# Design review of a minibinder against the NikR nickel-binding domain

The starting design is a 67-residue minibinder that sets a strand and a helix against its target, a Terriglobus albidus protein containing the nickel-binding C-terminal domain of the transcription factor NikR. All structures and outcomes here are computed predictions, plausible but untested by experiment.

Target sequence: MRYEVQLELEDHHRMLSRVLQALEHAQAIVEHLTLDRRAGRLHCCLIAQVDSQRRARMESLLWKIHSVVRLSVYASPSPSTGCGRIP

Starting design: SPASRYVELQPRPGSTTAELVFHGRPVVSPDEIDRFAVAAMDALAAGDPARARRIIEELRRISEARA

In silico complex, binder last:
Amino acid sequence: MRYEVQLELEDHHRMLSRVLQALEHAQAIVEHLTLDRRAGRLHCCLIAQVDSQRRARMESLLWKIHSVVRLSVYASPSPSTGCGRIP
Amino acid sequence: SPASRYVELQPRPGSTTAELVFHGRPVVSPDEIDRFAVAAMDALAAGDPARARRIIEELRRISEARA
């Protein structure tokens, strides 16, 4: 199942690495990622393929990143032109 | 699907936004992707798109060499 994952994190050292490691540990395949740094925040929107039964684990691993401020996950069943859809 | 597995970084001049496109499972580590993405975004924020392009080309070169 393809998901759009929207993250907002505090912009600390190696935050993208921590996001990608969490996705790897969740066995998610990243297809696309948009990264934007503003006002001490890192805004990350990504498209990932992961088994639907593993979605909750993916969310849990992402939430365990200490600086996560917001996390939203939406189904994205067709190839996307990128992140930026409003829920 | 693409013939090689790589990560493509697509910076936008005059912004702090970076777009990463993953062509298959990456052969570069999360730490490497982070370093290149941050460096490219820093170069764009400094108004140095030529440096950002060199960083992007290096990431692609490494990815293709390891694929």
């Amino acid at each position: 199942m393809r998901y759009e994952v929207q993250l907002e994190l505090e912009d600390h050292h190696r935050m993208l690495s921590r996001v990608l490691q969490a996705l790897e540990h969740a066995q998610a395949i990243v297809e696309h990622l948009t990264l934007d740094r503003r006002a001490g925040r890192l805004h990350c929107c990504l498209i990932a393929q992961v088994d639907s039964q593993r979605r909750a684990r993916m969310e849990s691993l992402l939430w365990k990143i200490h600086s996560v401020v917001r996390l939203s996950v939406y189904a994205s069943p067709s190839p996307s032109t990128g992140c930026g859809r409003i829920p | 699907s693409p013939a090689s597995r790589y990560v493509e970084l697509q910076p936008r001049p005059g912004s702090t936004t970076a777009e990463l496109v993953f062509h298959g499972r990456p052969v570069v580590s999360p730490d490497e992707i982070d370093r290149f993405a941050v460096a490219a975004m820093d170069a764009l924020a400094a108004g140095d798109p030529a440096r950002a392009r060199r960083i992007i080309e290096e990431l692609r070169r490494i990815s293709e060499a390891r694929a």

The binder's second strand pairs with a target strand, with backbone hydrogen bonds from Ala18, Leu20 and Phe22 to target Leu35, Leu33 and Glu31, respectively. On the binder's helix, Pro30, Asp31, Ile33 and Asp34 meet the mostly helical stretch from target Arg14 to Gln21, while Met41 and Asp42 reach target Arg37.

Each trial alters the template, meaning the best design so far, and is compared with it. Residues belong to the binder unless marked as the target's.

1. Leu20Trp is predicted to render the binder less potent at binding the target. This strand position keeps its backbone bond and packing with target Leu33 and now also touches target Leu35, but neighbouring Glu19 loses its hydrogen bond to target His32. The bulky ring may disturb the fit between the strands.

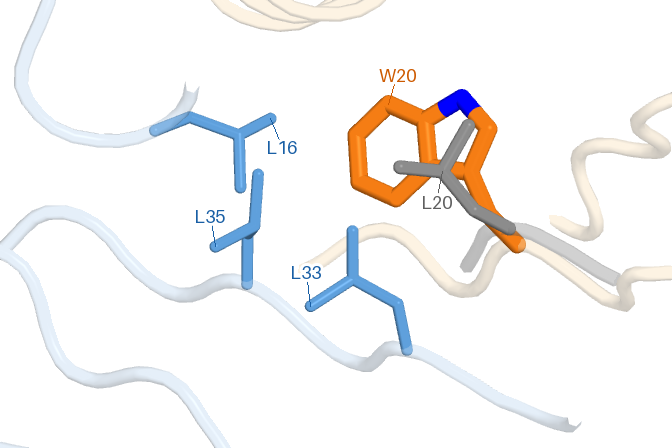
Leu20Trp, with the old side chain in gray, the new one in orange, and target Leu16, Leu33 and Leu35 in blue. These views use one predicted model apiece and draw its polar contacts as dashes; the text counts only contacts that most of the models share.

2. It would seem that Asp34Trp + Met41Asn leaves predicted affinity far lower. In the template, Asp34 hydrogen-bonds to the backbone of target Leu16 and Ser17, and Met41 rests against target Leu35 and Arg37. The variant cannot be placed reliably, and the effects of the two helix substitutions cannot be separated.

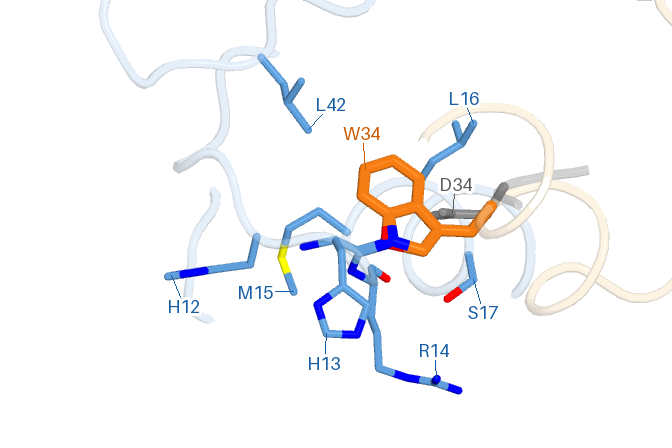
Asp34Trp beside target Arg14, Met15, Leu16 and Ser17.

3. With Asp34Tyr, the binder is expected to bind far less tightly. Again no dependable binding arrangement emerges, this time from changing position 34 alone. Aspartate probably caps the start of the target helix by accepting hydrogen bonds from exposed backbone amides, a role that suits an aromatic side chain poorly.

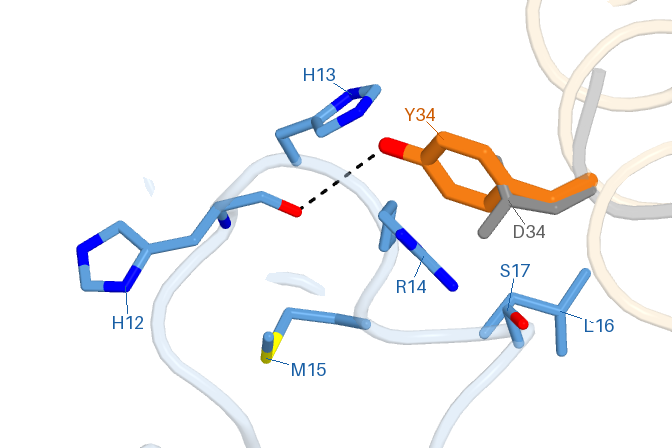
Asp34Tyr with target residues His12 through Ser17.

4. Applied to this binder, Thr17Arg + Arg35Ser is predicted to be beneficial for binding. On the strand, threonine's hydrogen bond to target Asp36 becomes a salt bridge with added packing, although Asp31 loses its salt bridge to target Arg14. Helix position 35 has no lasting contact before or after, so the new charge pair is the likelier cause, though it is not tested alone. Both substitutions enter the template.

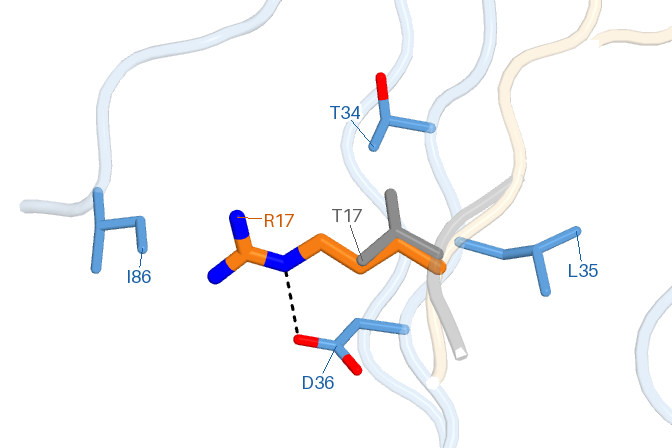
Thr17Arg near target Thr34, Leu35, Asp36 and Ile86.

5. Against the template, Ala18Pro + Phe22Tyr likely loses heavily on modelled binding. Both strand positions keep their contacts, while Thr16 loses its backbone bond to target Arg37, a small change for so large a drop. Proline's missing amide hydrogen may weaken strand pairing, or the tyrosine hydroxyl may be poorly accommodated.

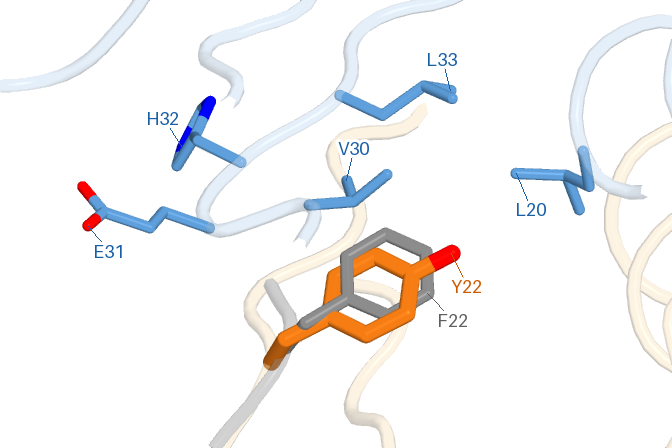
Phe22Tyr among target Leu20, Val30, Glu31 and Leu33.

6. Glu19Arg + Phe22Glu is computed to make the binder much less potent, with no trustworthy placement on the target. In the template, Glu19 lies against target His32, and Phe22 against target Val30 and Glu31. Trading that ring for an acid beside a target glutamate is plausibly costly, but the charge reversal at 19 may contribute too.

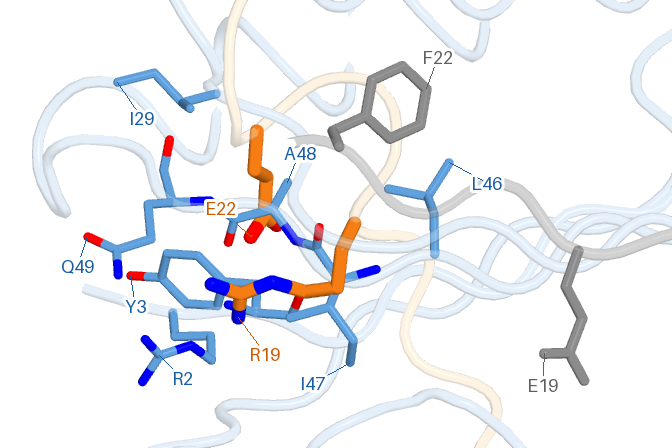
Glu19Arg + Phe22Glu overlaid on the template's pose, with target Ile29, Leu46 and Ile47 among the residues drawn.

7. Val27Pro appears to leave predicted affinity about where it was. Neither residue at this loop position holds a contact with the target, yet the binder shifts. Target Leu35 gains a backbone bond with Leu20 and loses the one with Ala18, and Thr16 gives up bonds to target Asp36 and Arg37. The template keeps valine.

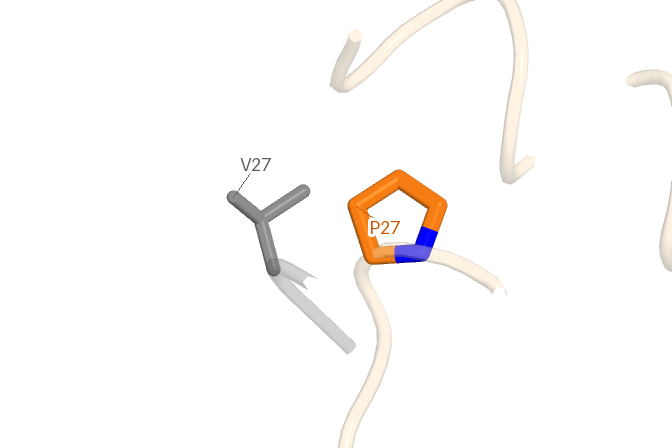
Val27Pro, with no target residue near enough to draw.

8. With Thr16Asn, the binder is expected to bind about as tightly. In this loop, asparagine retains the hydrogen bonds and packing with target Arg37 but drops the bond to target Asp36 and the contact with target Arg38. Those two interactions therefore seem dispensable. Threonine stays.

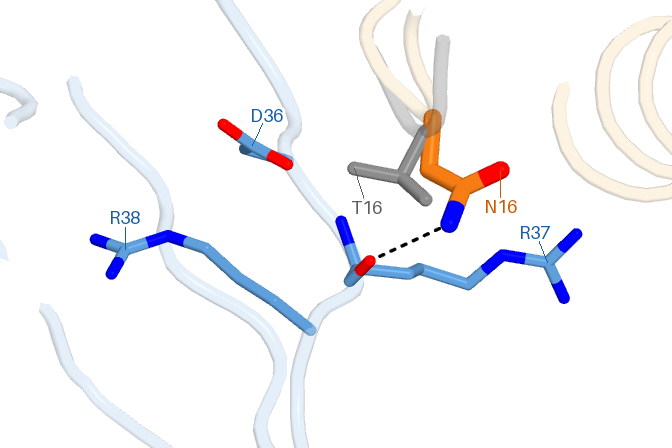
Thr16Asn alongside target Asp36, Arg37 and Arg38.

9. Glu19Arg + Leu20Ser is predicted to be strongly detrimental to binding. The original side chains lie against target His32 and Leu33, and the variant finds no convincing way to dock. Serine removes hydrophobic surface from the middle of the strand, but Glu19Arg also features in trial 6, so either could be responsible.

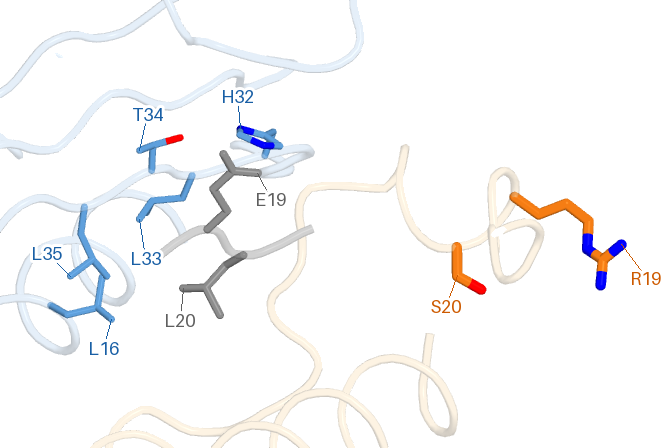
Glu19Arg + Leu20Ser overlaid on the template's pose, near target His32, Leu33, Thr34 and Leu35.

10. Compared with the template, Glu19Gln + Ser35Ala likely loses on predicted binding. Glutamine adds a hydrogen bond to target His32, and position 35 still makes no stable contact. Asp31 regains its salt bridge to target Arg14, while Thr16 loses its backbone bond to target Arg37. Removing the charge at 19 may matter, but these mixed changes do not settle the cause.

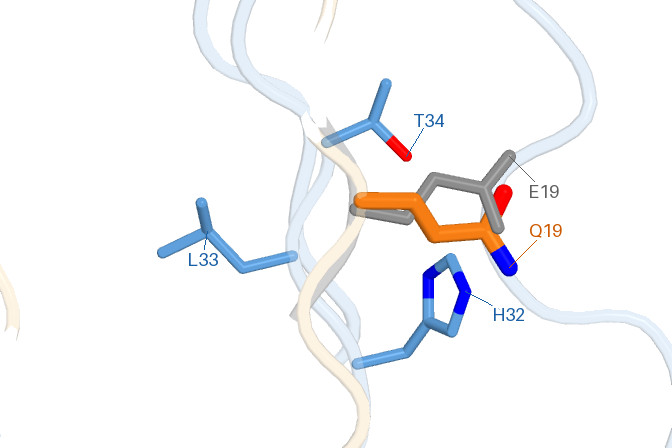
Glu19Gln facing target His32, Leu33 and Thr34.

11. Val21Ile + Ala37Leu renders the binder less potent in the prediction. On the strand, isoleucine turns a glancing contact with target His32 into packing. On the helix, leucine only grazes target Leu16, as alanine does. Thr16 loses its hydrogen bond to target Asp36, but trial 8 tolerates that, so the contacts leave the decline unexplained.

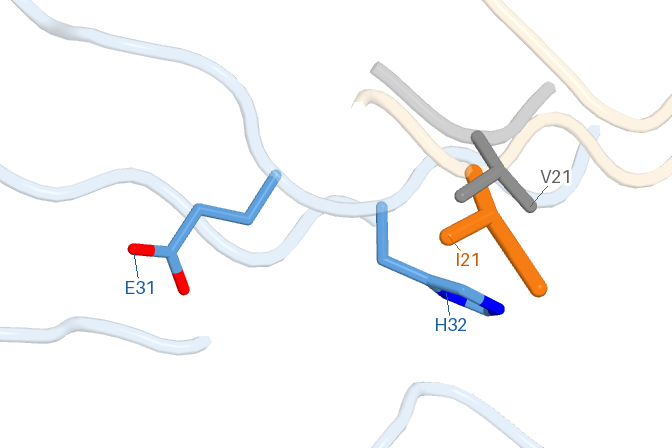
Val21Ile next to target Glu31 and His32.

12. It would seem that Ile33Tyr + Met41Trp leaves computed affinity much lower. Tyrosine keeps the contact with target Leu20 and adds target Leu16. Tryptophan stays on target Arg37 but exchanges target Leu35 for Asp36 and Leu42. Arg17 loses its salt bridge, and Asp31 its backbone hydrogen bond to target Ser17, suggesting that extra bulk on the helix crowds the interface.

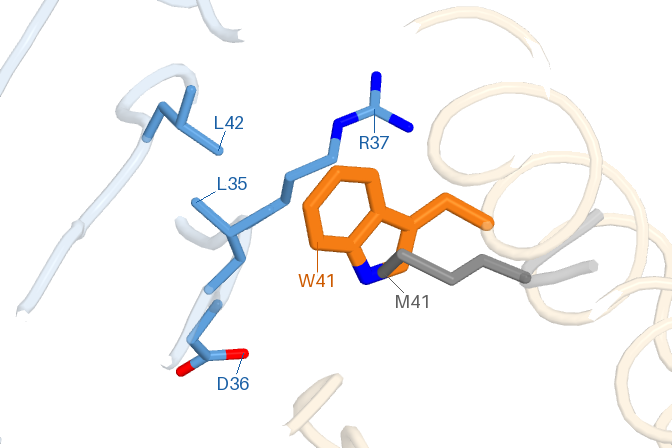
Met41Trp among target Leu35, Asp36, Arg37 and Leu42.

13. With Glu19Asp, the binder is expected to bind more tightly. Where glutamate only rests against target His32, aspartate also hydrogen-bonds to both target His32 and Thr34. Arg17 gains a bond to the backbone of target Ile86 as well. The shorter side chain seems to hold the same charge in a better position across the paired strands, and Asp19 joins the template.

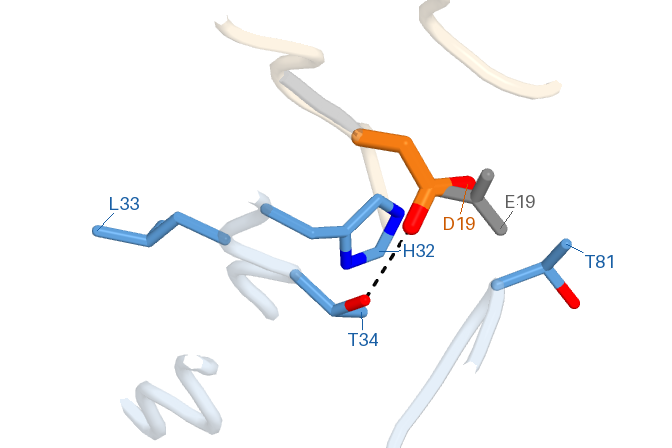
Glu19Asp with target His32, Leu33, Thr34 and Thr81.

14. Applied to the new template, Thr16Lys is predicted to be detrimental to binding. Lysine keeps the backbone bond to target Arg37 but loses the contacts with target Asp36 and Arg38. Asparagine does likewise without penalty, so the cost may lie in placing a positive charge beside two target arginines. Ala18 also loses its packing against target Leu35, and Asp19 its bond to target His32.

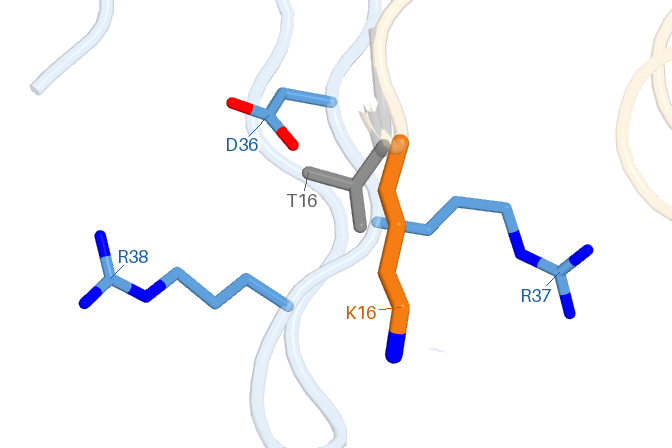
Thr16Lys beside target Asp36, Arg37 and Arg38.

15. Against the template, Thr16Lys + Asp19Glu likely loses on computed binding. Lysine now merely brushes target Leu35 and Asp36, and glutamate touches target His32 and Thr34 without aspartate's hydrogen bonds. The result agrees with trials 13 and 14, which test each position separately.

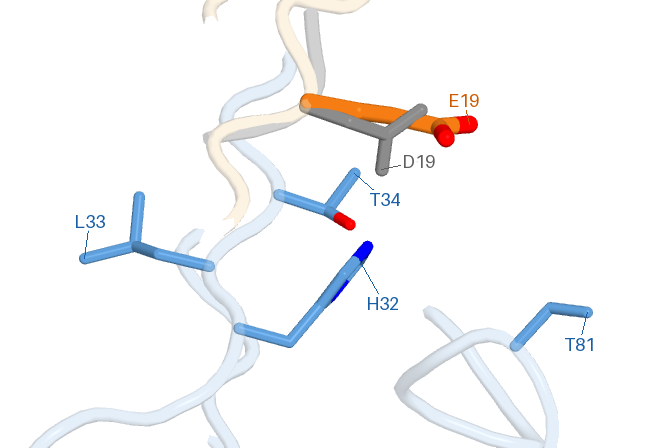
Asp19Glu opposite target His32, Leu33 and Thr34.

16. Thr16Pro + Asp19Glu is predicted to render the binder far less potent. Proline only skims target Asp36, and glutamate again lacks the bonds to target His32 and Thr34. This variant differs from the previous one only at 16, which points to proline for the larger drop, perhaps because it constrains the backbone leading into the strand.

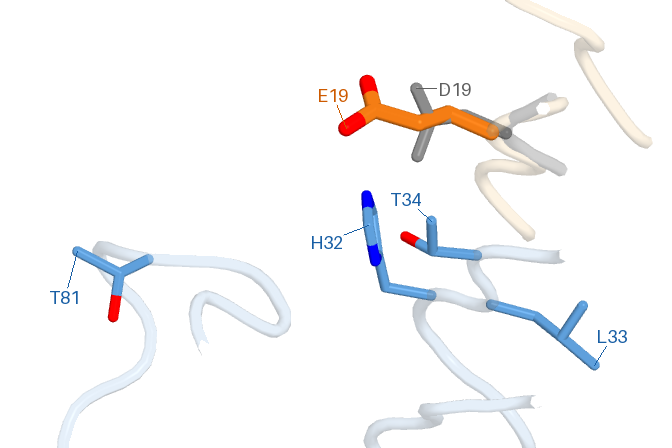
Asp19Glu near target His32, Thr34 and Thr81.

17. Phe22His seems to leave modelled affinity far lower. Phenylalanine lies against target Val30 and Glu31 at one end of the paired strand, whereas the histidine variant has no reliable bound position. A smaller, more polar ring apparently cannot supply the hydrophobic packing needed here.

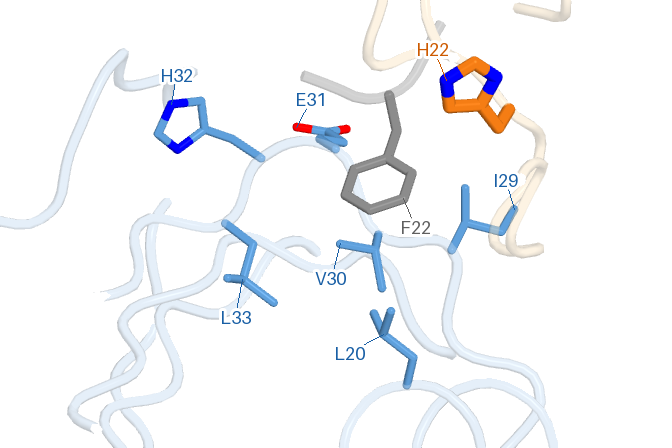
Phe22His overlaid on the template's pose, with target Leu20, Val30, Glu31 and Leu33.

18. With Ala40Tyr, the binder is expected to bind about as tightly as before. Neither side chain at this helix position engages the target consistently. Thr16 loses its contacts, while Arg17 gains packing against target Thr34 and Asp34 a bond to the backbone of target Met15. These changes may offset one another, and the template keeps alanine.

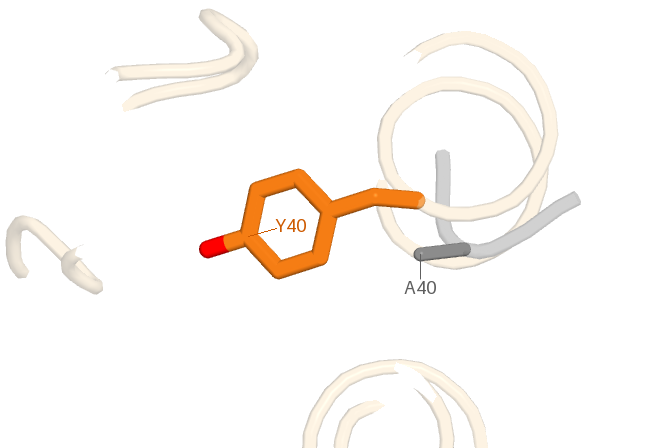
Ala40Tyr, with no target residue close enough to show.

The best design is that of trial 13, which carries Thr17Arg + Glu19Asp + Arg35Ser. It is predicted to bind far better than the starting design, and its interface is modelled with confidence.

Final design: SPASRYVELQPRPGSTRADLVFHGRPVVSPDEIDSFAVAAMDALAAGDPARARRIIEELRRISEARA

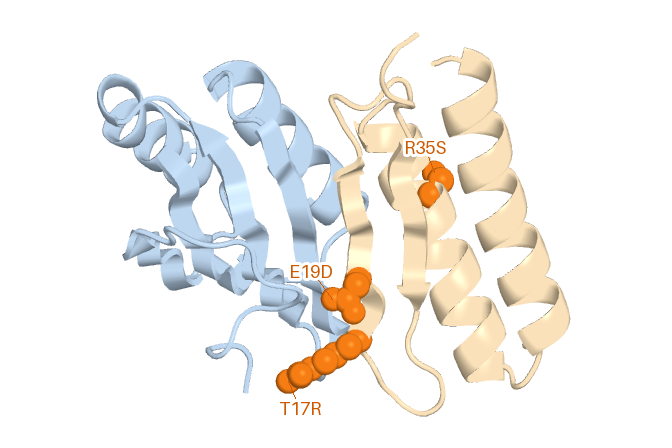
The final complex, with the target in pale blue, the binder in pale orange, and the Thr17Arg, Glu19Asp and Arg35Ser side chains as orange spheres.

The predictions favor a binder that pairs with the target strand through the backbone at positions 18, 20 and 22, with alanine, leucine and phenylalanine providing the packing. Between these, position 19 does best with a short acid that reaches target His32 and Thr34. Arginine at 17 complements target Asp36, though its gain is seen only together with Arg35Ser. Loop position 16 suits a small, uncharged polar residue such as threonine or asparagine. On the helix, the favored design keeps Pro30 and Asp31 against target Ser17, aspartate at 34 against the target helix's backbone, and medium-sized hydrophobic side chains at 33 and 41.

The predictions disfavor an aromatic residue at 34, histidine at 22, tryptophan at 20, and lysine or proline at 16. Proline at 18, arginine at 19 and large aromatics at 33 and 41 are also suspect, although each appears only alongside another substitution. The substitutions at 27 and 40, which make no sustained contact with the target, bring no predicted gain.